Client: What is the target, and where does the binder sit?

Consultant: The target is mammalian myoglobin, the oxygen-storing protein of muscle. The site is its heme cleft, a hydrophobic pocket with histidines along its walls and charged residues at the rim.

Client: Here is the target sequence: MGLSDGEWQLVLNVWGKVEADIPGHGQEVLIRLFKGHPETLEKFDKFKHLKSEDEMKASEDLKKHGATVLTALGGILKKKGHHEAEIKPLAQSHATKHKIPVKYLEFISECIIQVLQSKHPGDFGADAQGAMNKALELFRKDMASNYKELGFQG

The starting design is a three-helix minibinder of 69 residues: ESERERVERRFRDLRELLREMKESGDSREGLNFPIFFFFLLIAVLPNLSAEEKQRLYDRYEEEIERVLQ

Here is the predicted structure of the unmutated complex.
Amino acid sequence: MGLSDGEWQLVLNVWGKVEADIPGHGQEVLIRLFKGHPETLEKFDKFKHLKSEDEMKASEDLKKHGATVLTALGGILKKKGHHEAEIKPLAQSHATKHKIPVKYLEFISECIIQVLQSKHPGDFGADAQGAMNKALELFRKDMASNYKELGFQG
Amino acid sequence: ESERERVERRFRDLRELLREMKESGDSREGLNFPIFFFFLLIAVLPNLSAEEKQRLYDRYEEEIERVLQ
């Protein structure tokens, strides 16, 4: 249940492109998140004063945070769906303290696809897009399942 | 640079961000976003055991609490 070996190969090949410039990809993911889903920006008072894409691009903290987000997600993707040991402790020991809504993981997934389409036109085809969608969805569904086991609504 | 040293460096970035967010009055939901991904970054480290990762979770949870008090 999940992705085939070929689908995982497509995902990891695409992620190699991200790893060539994690700070640049992460920065663009967060900018798209904040512009496309401004309710997420409202939860970051530090960043909500950034009114233009140019101001967001100048923020070193935004760039550092985007790099952390993509580095962490890349580690999950490299588990090729075998990520229970990684996410279960987070859901069980940290879900009550530091949980994020599964909806935000959906927004981030959408933004990752958009960034890959934008930065790698002609080199991110329909098969790779489908595989990446499936991989990110698998992570989100497994996070949601772990939240539900603890009685949290993700 | 060891995995632990990389985590420590990333925590310095997180600590600075959290202090600034606290000073700006960011909501708990806003603070949870960078914290969640910092802990996920630890969770995916390939060369640490589950016990080593748990010790890092416990240590950095204490440090985060000190930053936010």

What kind of evidence do we have?

Consultant: All the structures and binding effects here are computed predictions, not laboratory measurements. Each variant is compared with the template, meaning the best design so far.

Client: What verdict would you give Phe37Ile, in the binder's second helix?

Consultant: Unfavourable; predicted binding drops sharply. Phe37 reaches target Val69, Leu73, Ile100 and Ile108, whereas isoleucine meets only Thr68 and Val69. The shorter, branched side chain probably leaves the pocket underfilled.

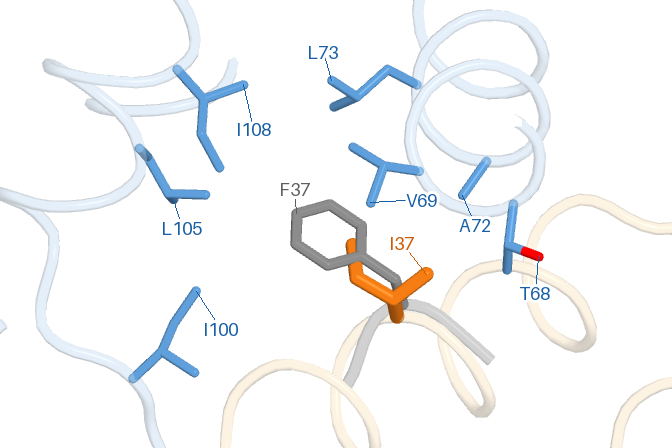
Phe37Ile, with the old side chain gray, the new one orange, and target residues including Val69, Leu73 and Ile108 blue. Throughout, dashed lines are the polar contacts of just the one model drawn; a bond that most other predictions lack is treated as absent in the text.

Client: Is the Phe37Leu variant worse at binding than the template?

Consultant: Yes, it is predicted to be far worse. Leucine also retreats to target Thr68 and Val69. Hydrophobicity alone seems insufficient here without the ring's reach, so Phe37 stays.

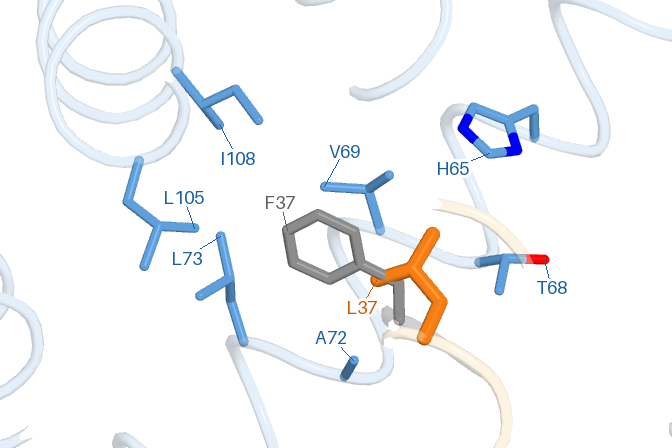
Phe37Leu among target Thr68, Val69, Leu73 and Ile108.

Client: Is Ala43Tyr with Glu61Thr bad news for binding?

Consultant: Yes, modelled binding is weaker. In helix 2, Ala43 touches target Glu86 and Leu90; tyrosine adds Ile76, Lys79, Ile87 and His83, hydrogen bonding to that histidine's backbone. In helix 3, Thr61 meets target His94 but gives up glutamate's salt bridge to Lys97 and hydrogen bond to His98. Those losses may outweigh the added packing, but the substitutions cannot be judged separately.

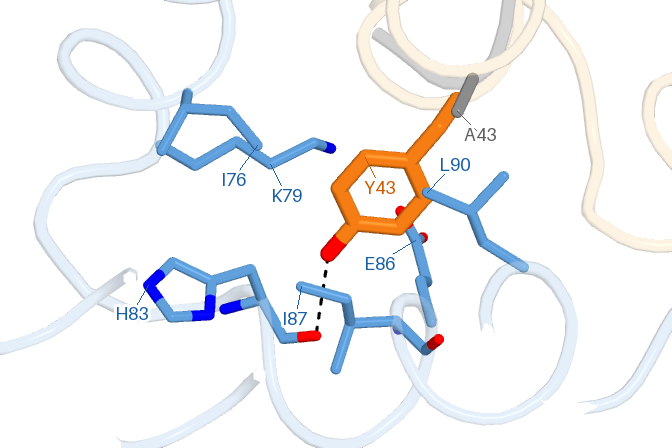
Ala43Tyr beside target Ile76, His83, Glu86 and Leu90.

Client: What's the verdict on Asp13Glu with Asp26Ser?

Consultant: Favourable: predicted binding improves. In helix 1, Glu13 still rests against target Lys64, though without aspartate's salt bridge. In the binder's loop, Ser26 keeps a hydrogen bond to the backbone of target Asp45 while removing a negative charge beside that acid. Relief of repulsion is plausible, although this pair alone cannot assign credit. Both substitutions enter the template.

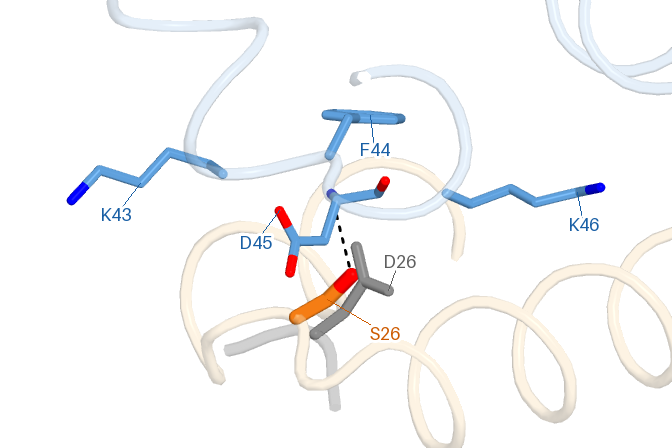
Asp26Ser near target Phe44, Asp45 and Lys46.

Client: How would you judge Arg28Leu with Phe36Ile?

Consultant: Unfavourable; computed binding falls steeply. In the template's second helix, Arg28 hydrogen bonds to target His98 and the Lys97 backbone, while Phe36 nestles among target Leu90, Ala95, Ile100 and Met143. The variant cannot be placed reliably on myoglobin, so its contacts are unknown, and either substitution could be responsible.

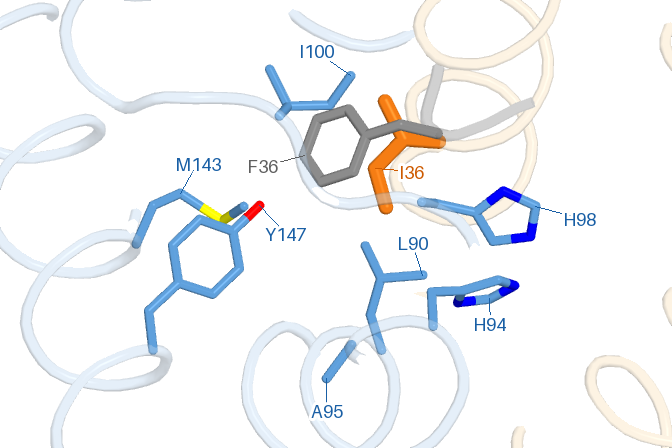
Phe36Ile with target Leu90, Ala95, Ile100 and Met143.

Client: Does Gly30Tyr with Leu41Val bind worse than the template?

Consultant: Yes, worse in the prediction. Gly30 in helix 2 only grazes target Lys43 and Phe44, and tyrosine settles against Lys43. Leu41 covers target Thr71 and Ala72, but valine keeps only Ala72. Binder Ser26 and Arg28 also lose hydrogen bonds to the target backbone. Added bulk at one position or shorter reach at the other could be the cause.

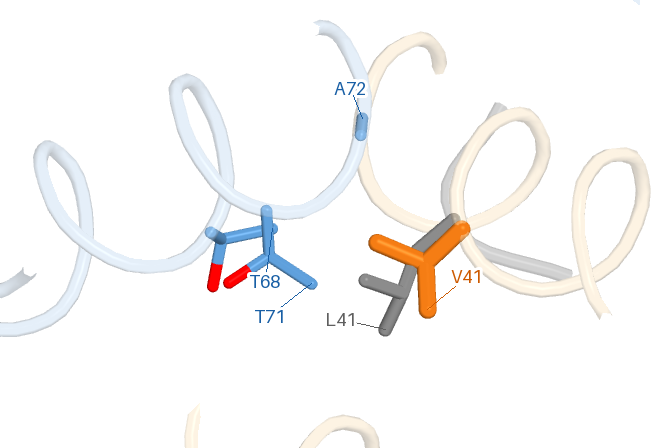
Leu41Val beside target Thr68, Thr71 and Ala72.

Client: Is Leu41Phe bad news?

Consultant: Neither good nor bad; predicted binding is about the same. The ring keeps target Thr71 and lets go of Ala72. Elsewhere, binder Arg10 gains a hydrogen bond to target Thr68 as binder Arg28 loses its bond to target His98. Extra bulk seems to buy nothing, and the template keeps leucine.

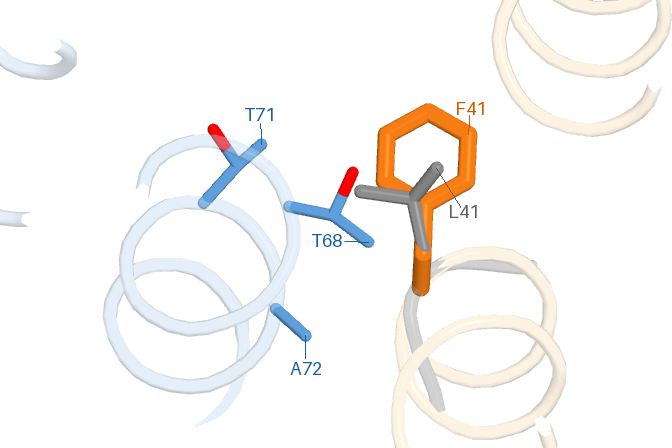
Leu41Phe with target Thr68, Thr71 and Ala72.

Client: What's the verdict on Phe36Asp?

Consultant: Unfavourable, with far weaker binding expected. Phenylalanine lies against target Leu90, Ala95, Ile100 and Met143, while the aspartate variant has no dependable bound arrangement. Burying a small charged group in that oily space is probably costly. This time the effect belongs to position 36 alone.

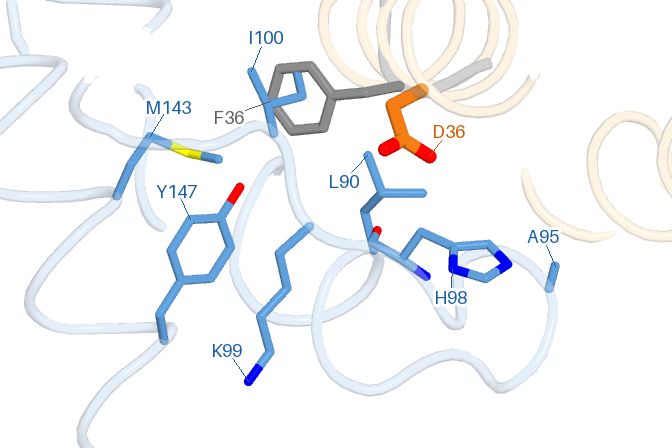
Phe36Asp among target Leu90, Ala95, Ile100 and Met143.

Client: What verdict would you give Pro34Phe?

Consultant: Favourable; predicted binding goes up. Proline in helix 2 touches target Phe44 and His65, and phenylalanine keeps both while adding Phe47. Binder Ser24, Ser26 and Ser27 gain contacts at the rim, although binder Glu29 loses its salt bridge to target Lys43. The ring probably fills an aromatic corner that proline cannot reach. Phe34 joins the template.

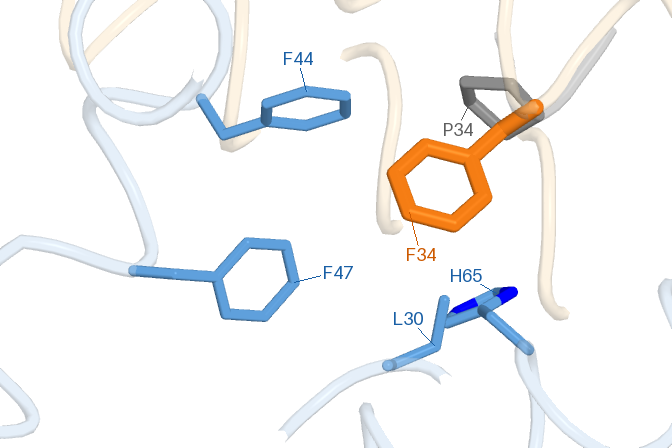
Pro34Phe near target Leu30, Phe44, Phe47 and His65.

Client: Is the Ile35Glu variant worse than this template?

Consultant: No, they are predicted to be comparable. Ile35 in helix 2 leans on target His98, which glutamate hardly reaches. That packing appears to contribute little. Isoleucine stays.

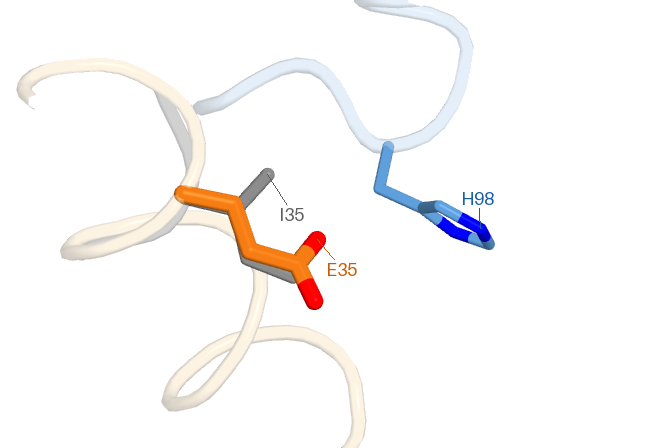
Ile35Glu beside target His98.

Client: Would Phe39His be bad news for binding?

Consultant: No, modelled binding holds about level. Phe39 in helix 2 contacts target Leu90 and His94; histidine loses Leu90 but adds a hydrogen bond to His94. Binder Lys53 gains a salt bridge to target Glu86, while binder Arg28 and Asn32 lose hydrogen bonds to target His98. The changes may cancel, and Phe39 is retained.

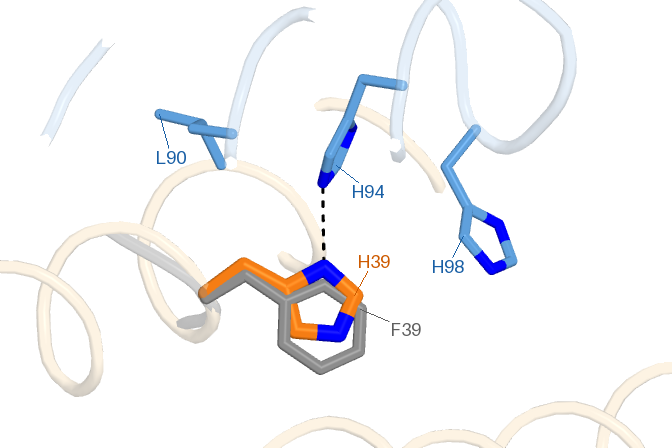
Phe39His with target Leu90, His94 and His98.

Client: What's the verdict on reverting with Glu13Asp?

Consultant: Neutral; predicted binding is essentially unchanged. Either acid lies against target Lys64. This suggests that Asp26Ser supplies the earlier pair's gain, though the template now also carries Phe34. Glu13 remains.

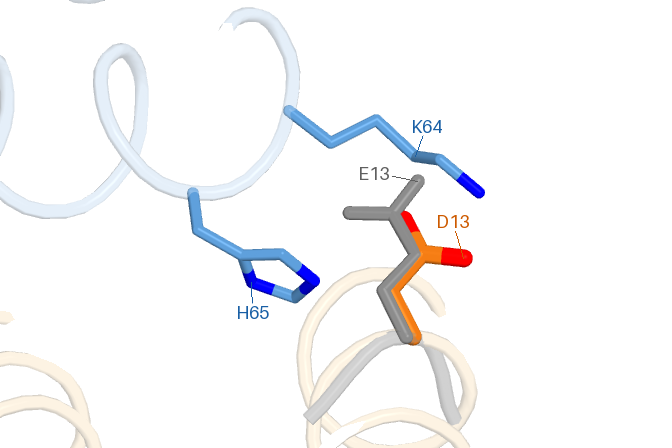
Glu13Asp near target Lys64 and His65.

Client: How would you judge Gly25Lys?

Consultant: Neutral; computed binding is flat. This loop glycine just brushes target Asp45, and lysine finds no lasting partner on myoglobin. A nearby opposite charge does not guarantee a salt bridge, and the substitution is not kept.

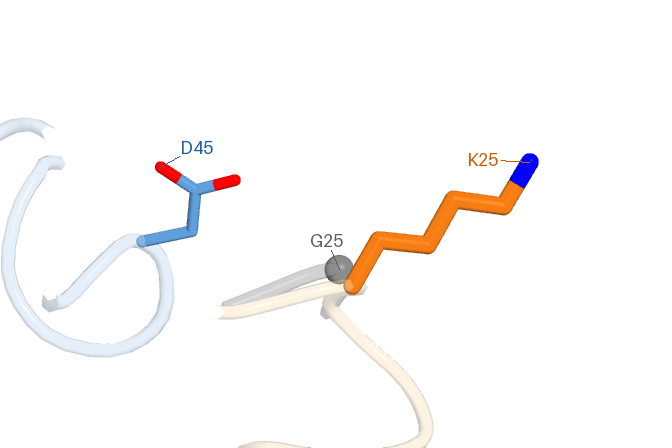
Gly25Lys near target Asp45.

Client: Is Arg28Gln with Phe33Asp worse than the template?

Consultant: Yes, far worse by prediction. Gln28 loses arginine's hydrogen bonds to target His98 and the Lys97 backbone. Phe33 in helix 2 sits among target Leu30, Leu33, Phe44, Tyr104 and Ile108; aspartate keeps only Phe44 and Tyr104, hydrogen bonding to the latter. Charge in a hydrophobic pocket is a likely cause, but neither substitution is isolated.

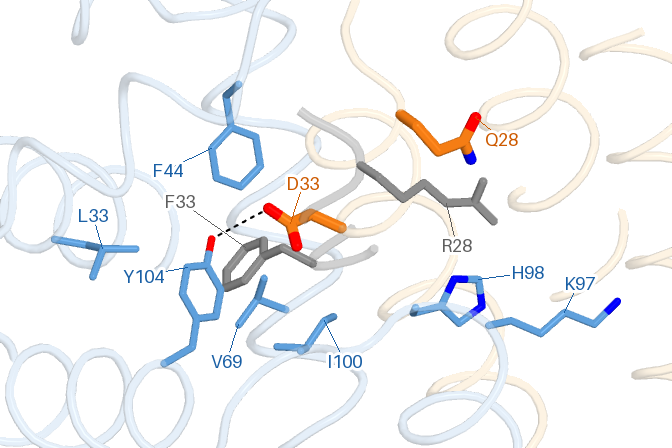
Phe33Asp and Arg28Gln with target Leu33, Phe44, Lys97, His98 and Tyr104.

Client: Is Phe36Ile with Phe38Thr bad news?

Consultant: Yes, predicted binding is much weaker. In the template, Phe36 presses against target Ile100 and Met143, while Phe38, on the same helix, scarcely meets target Thr68. No trustworthy placement emerges for the variant. Every variant lacking Phe36 shares that result, which points to this ring, although Phe38Thr may contribute.

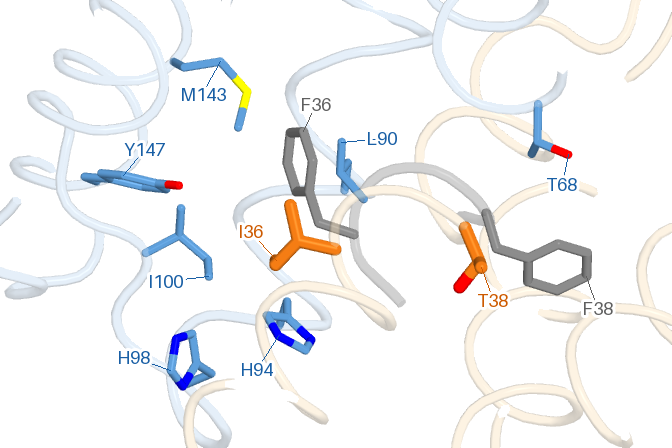
Phe36Ile and Phe38Thr with target Thr68, Ile100 and Met143.

Client: What's the verdict on Phe34Leu?

Consultant: Unfavourable, with weaker modelled binding. Like proline, leucine touches target Phe44 and His65 but misses Phe47. Binder Leu17 also loses target Phe47 and His65. This supports the idea that the corner needs a ring's reach, so Phe34 stays.

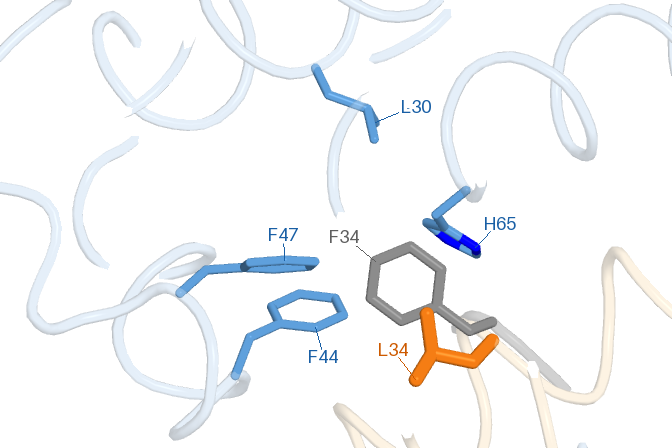
Phe34Leu near target Phe44, Phe47 and His65.

Client: What verdict would you give Ile35Ser?

Consultant: Neutral; expected binding hardly moves. Serine keeps isoleucine's contact with target His98 and adds a hydrogen bond, but binder Arg28 and Asn32 lose theirs to that histidine. It looks like an exchange of partners, and the template is unchanged.

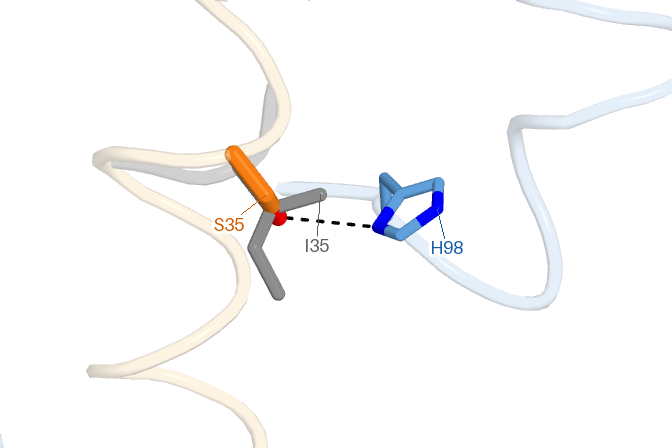
Ile35Ser beside target His98.

Client: Is the Ile64Tyr variant worse than the template?

Consultant: Yes, it is predicted to be far worse. Ile64 in helix 3 only skims target His98, whereas tyrosine packs against it. Meanwhile, binder Leu17, Glu20 and Met21 lose packing with target Phe47, Lys46 and Phe44, respectively. The local contact does not explain the drop; the larger ring may shift how the bundle sits.

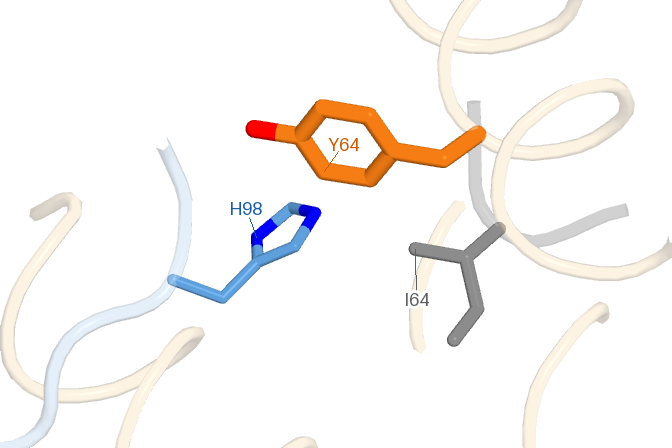
Ile64Tyr beside target His98.

Client: Which design is best overall?

Consultant: The template carrying Asp13Glu, Asp26Ser and Pro34Phe. It is predicted to bind far better than the starting design, with a confidently modelled interface. Its sequence is: ESERERVERRFRELRELLREMKESGSSREGLNFFIFFFFLLIAVLPNLSAEEKQRLYDRYEEEIERVLQ

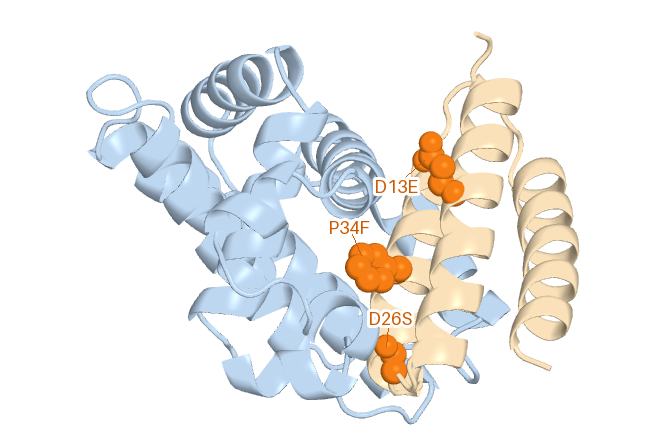
The final complex, with myoglobin pale blue, the binder pale orange, and the Asp13Glu, Asp26Ser and Pro34Phe side chains as orange spheres.

Client: So what does this target want from a binder?

Consultant: The predictions favour a helix that fills the cleft with aromatic rings. Binder Phe34 meets target Phe44, Phe47 and His65; binder Phe36 meets target Ile100 and Met143; and binder Phe37 meets target Val69 and Leu73. Binder Phe33 probably belongs with them, though its evidence comes from a paired substitution.

At the rim, they favour a small, uncharged hydrogen-bonding residue at binder position 26, beside target Asp45. Binder Arg28, Asn32 and Glu61 provide polar links around target His98, though their individual worth is unresolved. Binder positions 13, 25, 35 and 39 tolerate the alternatives seen here, and 41 accepts leucine or phenylalanine.

The predictions argue against shrinking the core rings, replacing them with acids, or putting tyrosine at binder position 64. An added contact is worth little if the rest of the interface loosens to accommodate it.